Mutations in a minibinder against a carboxymuconolactone decarboxylase-like protein

The target is a carboxymuconolactone decarboxylase-like domain-containing protein from Sphingomonas gei.

Target sequence: MTRWSRKAANMPNGCRRPAWRPACASLPICATASCARSAFPRRRAPRCAGSATNFERSSNQGSNMVLKTEDPAFQAGRELRRQMFGEASIERLDAADDFNEPLENYVTSAVFGETWTRPGLTLRERCLITVAISAALNRQIPLKRMVKCAITNGATKEDIRETLLQTTMYIGVAGGVESWGLAAEALKEIDAY

Starting binder sequence: MSRAELLEAAYEFMKEVEETGEADEELFEEIFDKLEDMYKKTEDDEKRVVLGNYMRMMYEAVY

In silico complex, binder last:
């Protein structure tokens, strides 16, 4: 049995992470700012060499004119949405019509790109807070979505239960009980119950 | 191993790394390979998202 220890590593520089795994780009889940999901395996990602300006103009003219696709906050938010909610979320975002465009721009850039990326709370903690808010406001669809998102970001079933206990104590049994059933349903839908 | 058991194993691995600063390479490989195999075999988008993100979190816990 081979074991690497950050504490027991006999390294001159101290606490360095082990390098026994391939670069992040070769992982199926590397779709963050440092990795691209469309190129799994990553090394086959198309590179726009030579005519990059022409391709960029065509892309901006054709597909990006409705959404704030050149805004760094929007791009960060879009990547986070894909990470947390999958490609279906991105397909819905990219298909936004003129009625939904302002909302999708705001949610993607300001909510996910600027607030959810802040270091003060983990994604897990932000999910649990949002579960509590959704339960308190009796918002069934966001509640189920955020329960699944919490699991995706490393929350346990126990964390969900404790969050609902906390919330129910302050909104009352009548306000809270339905949220327990909805949370259990969400957990079962992703096989995390 | 069920999906719930695999997710729990990944969680406990990451928790131990965070608490001790130590990572068992063979255990990492075992859990990560099972996550990747299940990810490739899962067609449901929401279930795939969970698995994919656990693989990322496992990777980041070590790197």
């Amino acid at each position: 049995m081979t074991r690497w220890s950050r504490k027991a590593a006999n390294m001159p520089n101290g606490c360095r992470r082990p390098a026994w795994r391939p670069a992040c780009a070769s992982l199926p889940i590397c779709a963050t700012a440092s990795c691209a999901r469309s190129a799994f395996p990553r090394r086959r990602a198309p590179r726009c060499a030579g005519s990059a300006t022409n391709f960029e103009r065509s892309s901006n003219q054709g597909s990006n004119m409705v959404l704030k696709t050149e805004d760094p906050a929007f791009q960060a938010g879009r990547e986070l949405r894909r990470q947390m909610f999958g490609e279906a979320s991105i397909e819905r975002l990219d298909a936004a019509d003129d009625f939904n465009e302002p909302l999708e721009n705001y949610v993607t850039s300001a909510v996910f790109g600027e607030t959810w990326t802040r270091p003060g709370l983990t994604l897990r903690e932000r999910c649990l807070i949002t579960v509590a808010i959704s339960a308190a406001l009796n918002r069934q669809i966001p509640l189920k979505r955020m329960v699944k998102c919490a699991i995706t970001n490393g929350a346990t079933k126990e964390d969900i239960r404790e969050t609902l206990l906390q919330t129910t104590m302050y909104i009352g049994v009548a306000g809270g009980v339905e949220s327990w059933g909805l949370a259990a349903e969400a957990l079962k839908e992703i096989d995390a119950y | 191993m069920s999906r719930a058991e695999l997710l729990e194993a990944a969680y406990e691995f990451m928790k131990e790394v965070e608490e001790t600063g130590e990572a068992d390479e063979e255990l990492f490989e075992e859990i990560f390979d099972k996550l990747e195999d299940m990810y490739k075999k899962t067609e449901d988008d929401e279930k795939r998202v969970v698995l994919g993100n656990y693989m990322r979190m496992m990777y980041e816990a070590v790197y």

All structures and binding effects described here are computed predictions, and none has been measured.

The first mutant combines A4V, E18S, E29L and V62I, and is predicted to bind about as well as the starting design. The pose shifts, and V4 in helix 1 packs against target A192, while S18 makes no lasting contact. L29 gives up a salt bridge to target R21, and I62 loses contact with target R17, P18 and W20. The contacts do not explain why these losses cost so little. The starting design remains the template, the best design so far, on which each mutant is built.

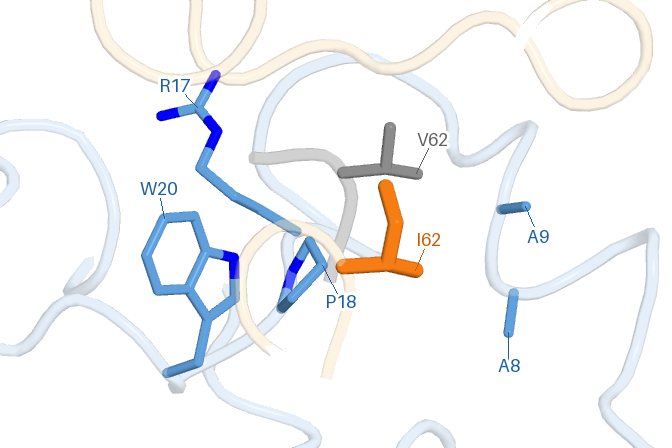
V62I with target R17, P18 and W20, showing the old side chain in gray, the new one in orange and target residues in blue. Throughout, dashed lines are the polar contacts of just the one model drawn; a bond that most other predictions lack is treated as absent in the text.

Together, E22N, A23M, V50T and Y63Q leave predicted binding essentially unchanged. In a shifted pose, the binder's short strand loses a salt bridge to target R3 and a backbone hydrogen bond to target W4, although M23 packs on that tryptophan. The terminal Q63 lacks the tyrosine's contacts, while T50 in helix 3 gains packing and a hydrogen bond with target T152. Gains and losses may cancel, and the template stays.

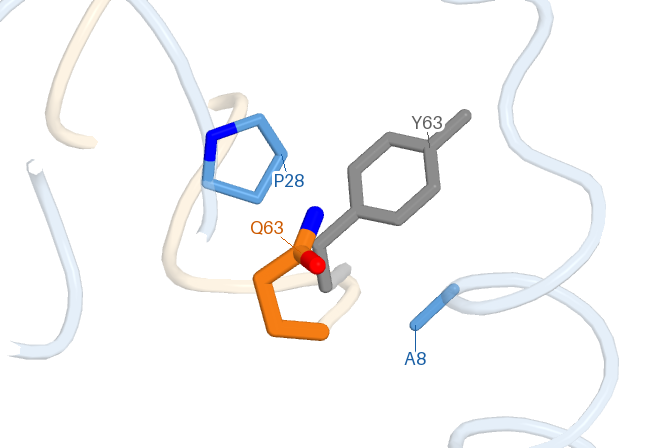
Y63Q with target A8 and P28, the old binder overlaid on the new pose.

The mutant with E19M, E29D, F32K and V50A is a poorer predicted binder. In the template, E29 and F32 of helix 2 both contact target R21, and V50 grazes target I151, T152 and I190; E19 has no regular partner. A lysine near that arginine could be unfavorable, but the mutant has no reliable pose in which to check this.

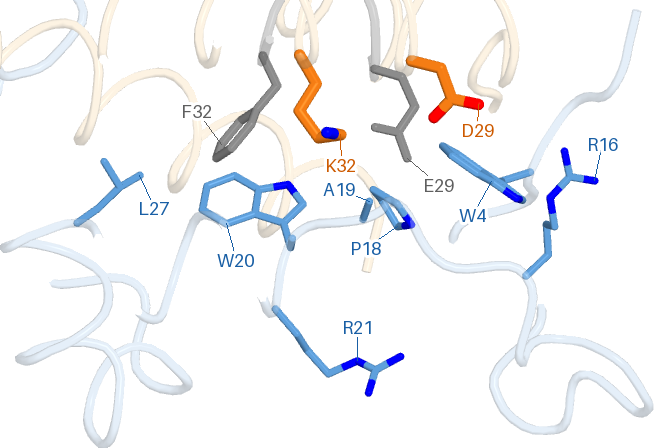
F32K and E29D with target W20, R21 and L27.

K47L with V49E is predicted to destabilize the complex greatly. Both sit in helix 3, where K47 forms a salt bridge with target D191 and V49 packs against target M84 and F85. Removing an ion pair and putting a charge beside nonpolar side chains could each hurt, though the mutant's pose is too uncertain to tell.

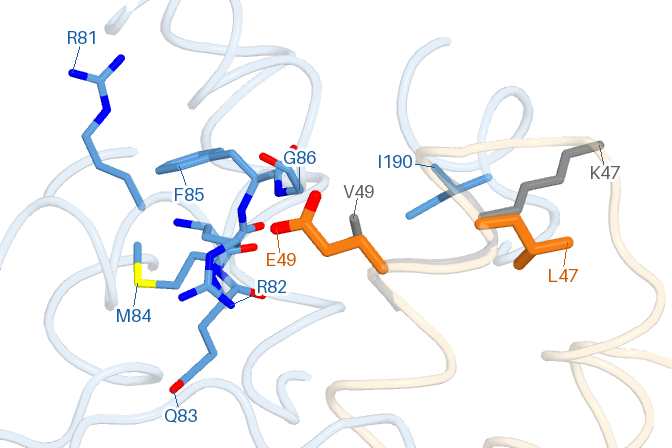
V49E and K47L with target M84, F85 and I190, the mutant overlaid on the earlier design's pose.

V49Y alone gives a poorer predicted binder, again without a dependable pose. Tyrosine is much larger than valine and carries a hydroxyl, so it may not fit the space beside target M84 and F85.

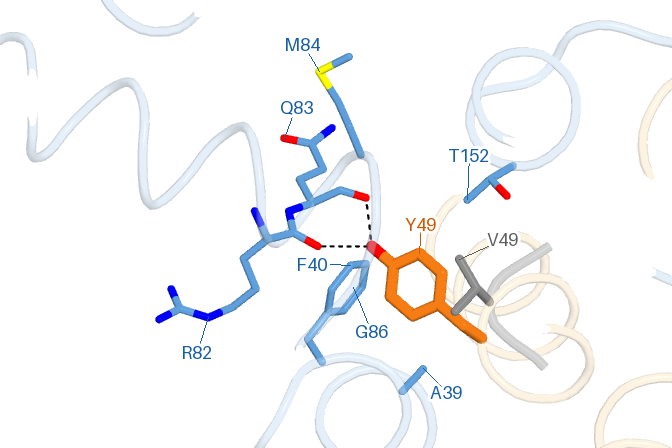
V49Y with target Q83, M84, G86 and T152.

Pairing R3F with Y63Q is predicted to stabilize the complex greatly. In helix 1, the binder's R3 donates a hydrogen bond to the backbone of target I190; F3 instead packs on I190 and keeps the contact with target D191. Q63 sheds the tyrosine's packing on target R17, P18 and R21 but has a backbone hydrogen bond to R21. Binder N53 also moves its hydrogen bond from the backbone of target T152 to that of Q83. An aromatic ring against isoleucine is a plausible gain, but neither mutation is tested alone. This mutant becomes the template.

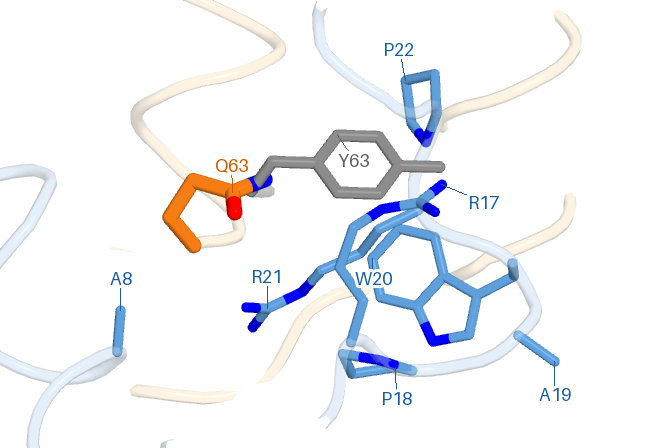
Y63Q with target R17, P18, W20 and R21.

V50I makes a better predicted binder. In the template, this valine in helix 3 packs only on target T152, whereas isoleucine also reaches target I151 and I190. The extra carbon probably fills a small hydrophobic gap. V50I is carried forward.

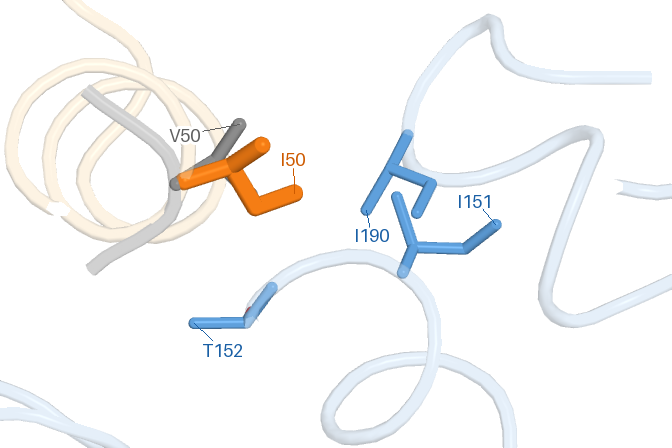
V50I with target I151, T152 and I190.

Predicted binding hardly changes with E29D. By now E29 in helix 2 has no persistent target contact, and the shorter aspartate only brushes target W20 as the pose shifts. Exchanging one weakly engaged acid for another seems to matter little, and the template is unchanged.

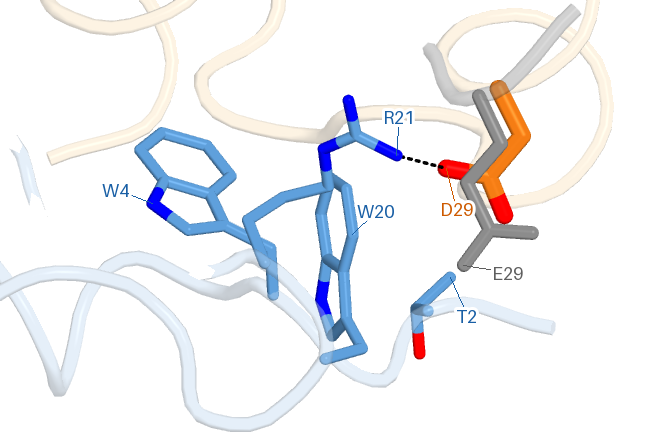
E29D with target T2, W4, W20 and R21.

The combination of E8K, F28Y, E29D and F32H is predicted to stabilize the complex. K8 in helix 1, like the glutamate before it, has no regular partner. In helix 2, F28 packs on target W4 and W20, while Y28 packs on W20 and P22 and hydrogen-bonds to the backbone of target A23. D29 now hydrogen-bonds to W20, and H32 trades target L27 for A23 and C24. Polar rings may suit this loop because it offers both nonpolar surface and backbone partners, but the credit cannot be divided. All four mutations enter the template.

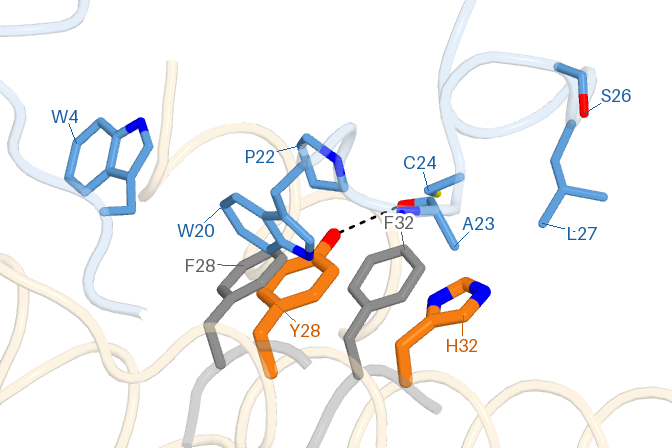
F28Y and F32H with target W20, P22, A23, C24 and L27.

On this template, V62I is predicted to destabilize the complex. V62, at the end of helix 3, packs against target W4, W20 and P22 and makes a backbone hydrogen bond to W4. Isoleucine keeps only the tryptophan packing, and the pose shifts, costing Y28 its hydrogen bond. The site seems tight in this arrangement, although the first mutant tolerated V62I in a different context.

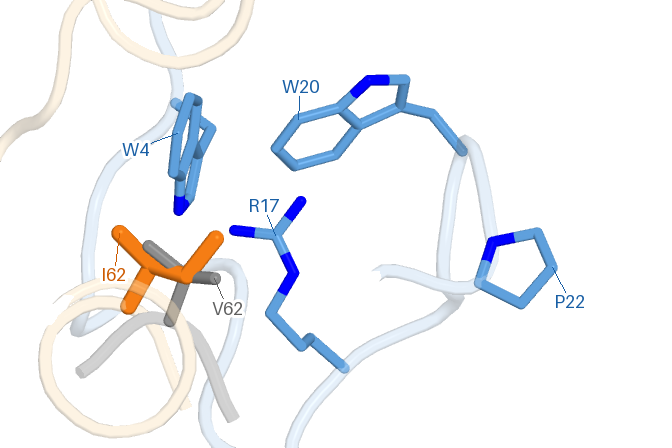
V62I with target W4, W20 and P22.

A poorer predicted binder results from Y28V. Valine packs on target W4 but replaces neither the ring's contacts with target W20 and P22 nor its hydrogen bond. The pose shifts, and binder G21 and A23 lose their backbone bonds to target R6 and W4. The tyrosine thus appears to help position the neighboring strand.

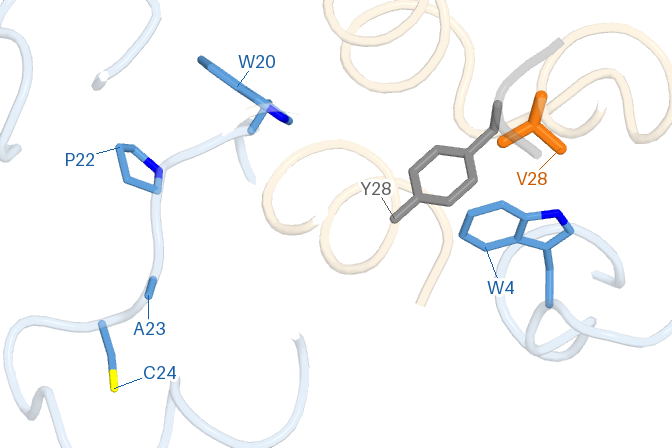
Y28V with target W4, W20, P22 and A23.

V49F together with Q63R is a much poorer predicted binder. Where valine touches only target F85, F49 also meets target M84, G86 and T152; the terminal residue makes only glancing contacts before and after. Further along helix 3, R56 and Y59 both lose target C30. The bulky ring may disturb how the helix sits, though Q63R could contribute.

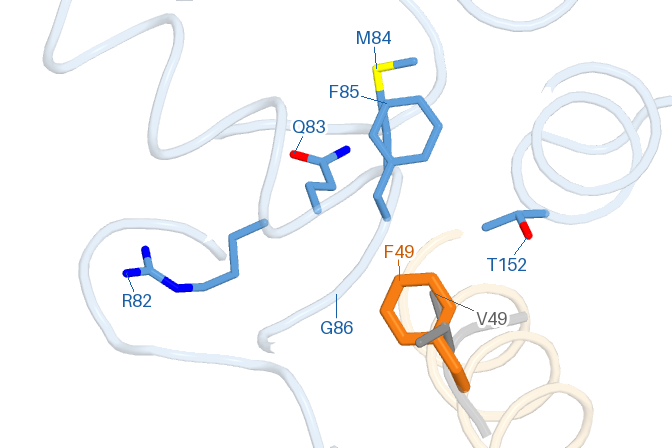
V49F with target M84, F85, G86 and T152.

R56Y is predicted to destabilize the complex severely. The arginine in helix 3 packs on target C30, whereas tyrosine only skims target R21, P28, I29 and Q83. The pose shifts, and binder Y28 and D29 lose their hydrogen bonds to the target. A rigid ring probably cannot follow the path of the long, flexible arginine.

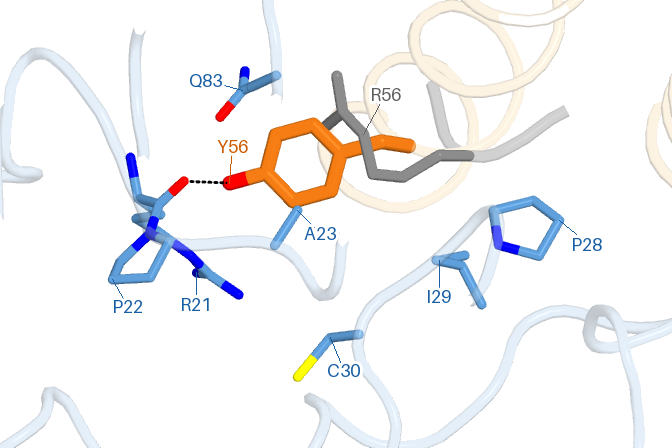
R56Y with target P28, I29, C30 and Q83.

With K15L and E22A, the design is a poorer predicted binder. K15 in helix 1 only grazes target F40, and leucine finds no lasting partner. A22 cannot form the salt bridge to target R3, and in the shifted pose the flanking G21 and A23 lose their backbone bonds. The ion pair may help hold the strand, but the mutations are not separated, and an earlier mutant containing E22N tolerated its loss.

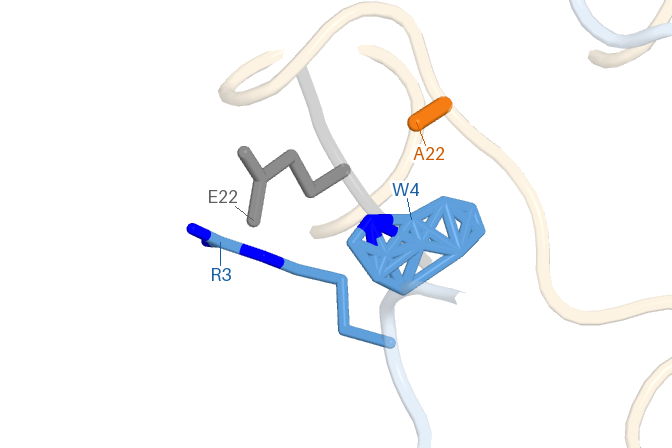
E22A with target R3 and W4.

The single mutation E60I is predicted to destabilize the complex strongly. E60 in helix 3 makes only slight contact with target S34 and R42, and isoleucine has no consistent partner. The pose shifts, and binder Y28 and H32 lose target A23. An acid near R42 may be electrostatically useful, but the direct contacts do not explain so large an effect.

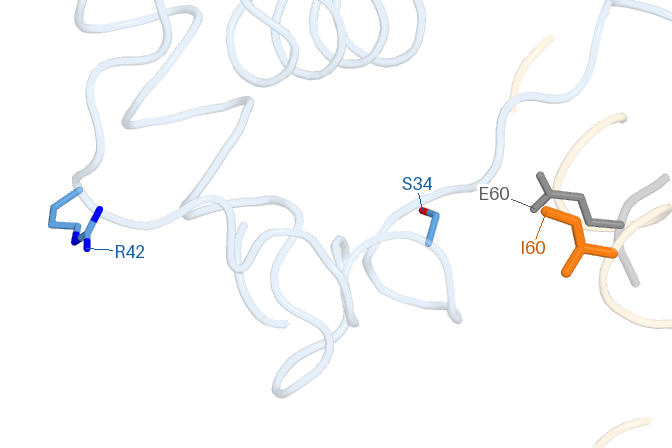
E60I with target S34 and R42.

A23V, E25S, Y28H and Y59F together yield a poorer predicted binder. In the template, the binder's A23 and E25 pair with the backbone of target W4 and T2, while Y28 and Y59 pack on the loop around target P22. The pose shifts, and none of the four replacements holds a contact. This whole region seems to disengage, with no single mutation identifiable as the cause.

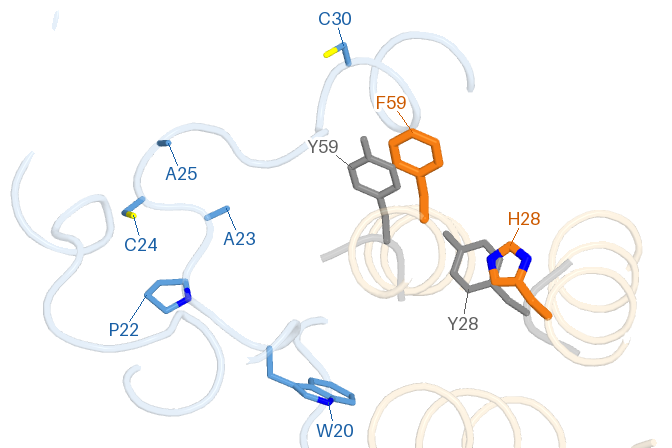
Y59F and Y28H with target W20, P22, C24 and C30.

F3Y with E36L is predicted to destabilize the complex. Y3 keeps target D191 but loses I190, perhaps because the hydroxyl suits that nonpolar contact poorly. In helix 2, E36 grazes target L27 and L36 packs on target P28, while Y28 loses its hydrogen bond. Either mutation could be responsible.

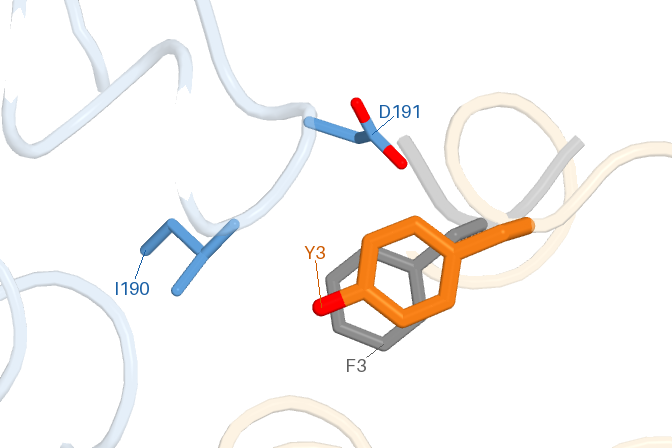
F3Y with target I190 and D191.

The mutant carrying K40N and V49L is a poorer predicted binder. Position 40 in helix 2 has no regular target contact in either form. L49 adds target G86 to the contact with F85, but binder Y28 loses its hydrogen bond and H32 leaves target A23 and C24. As with tyrosine and phenylalanine, extra bulk at position 49 may be the problem, though K40N is not excluded.

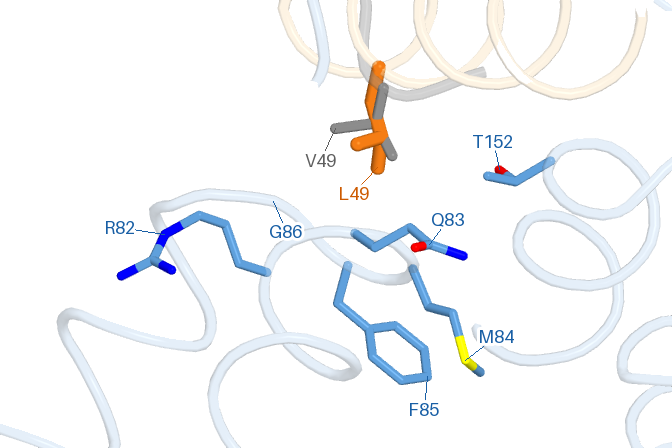
V49L with target M84, F85 and G86.

The best design is therefore the template carrying R3F, E8K, F28Y, E29D, F32H, V50I and Y63Q. It is a much better predicted binder than the starting design, with a confidently modelled interface.

Final binder sequence: MSFAELLKAAYEFMKEVEETGEADEELYDEIHDKLEDMYKKTEDDEKRVILGNYMRMMYEAVQ

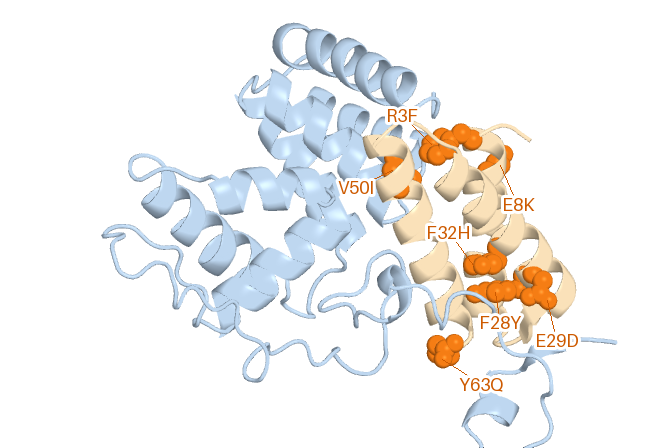
The final complex, with the target in pale blue, the binder in pale orange and the side chains that differ from the start as orange spheres.

Around target I151, T152 and I190, the predictions favor hydrophobic side chains: isoleucine at binder position 50 and probably phenylalanine at 3. Nearby, binder E46 and K47 form salt bridges with target K148 and D191, and N53 and Y54 hydrogen-bond to the target backbone. Against target F85, position 49 does best with a small nonpolar valine; every mutant with a larger or charged residue there is a poorer predicted binder.

At the target's N-terminal strand and the loop around W20 and P22, the predictions favor backbone pairing through binder G21, A23 and E25, a hydrogen-bonding aromatic at 28 and a compact valine at 62. The best design also has E22 facing target R3, and D29, H32 and Y59 on the loop, though their individual value is less certain. Helix 3 should keep its flexible arginine at 56 and its glutamate at 60. Above all, the predictions argue against adding bulk or hydrophobicity indiscriminately, since a new local contact often comes with the loss of others across the interface.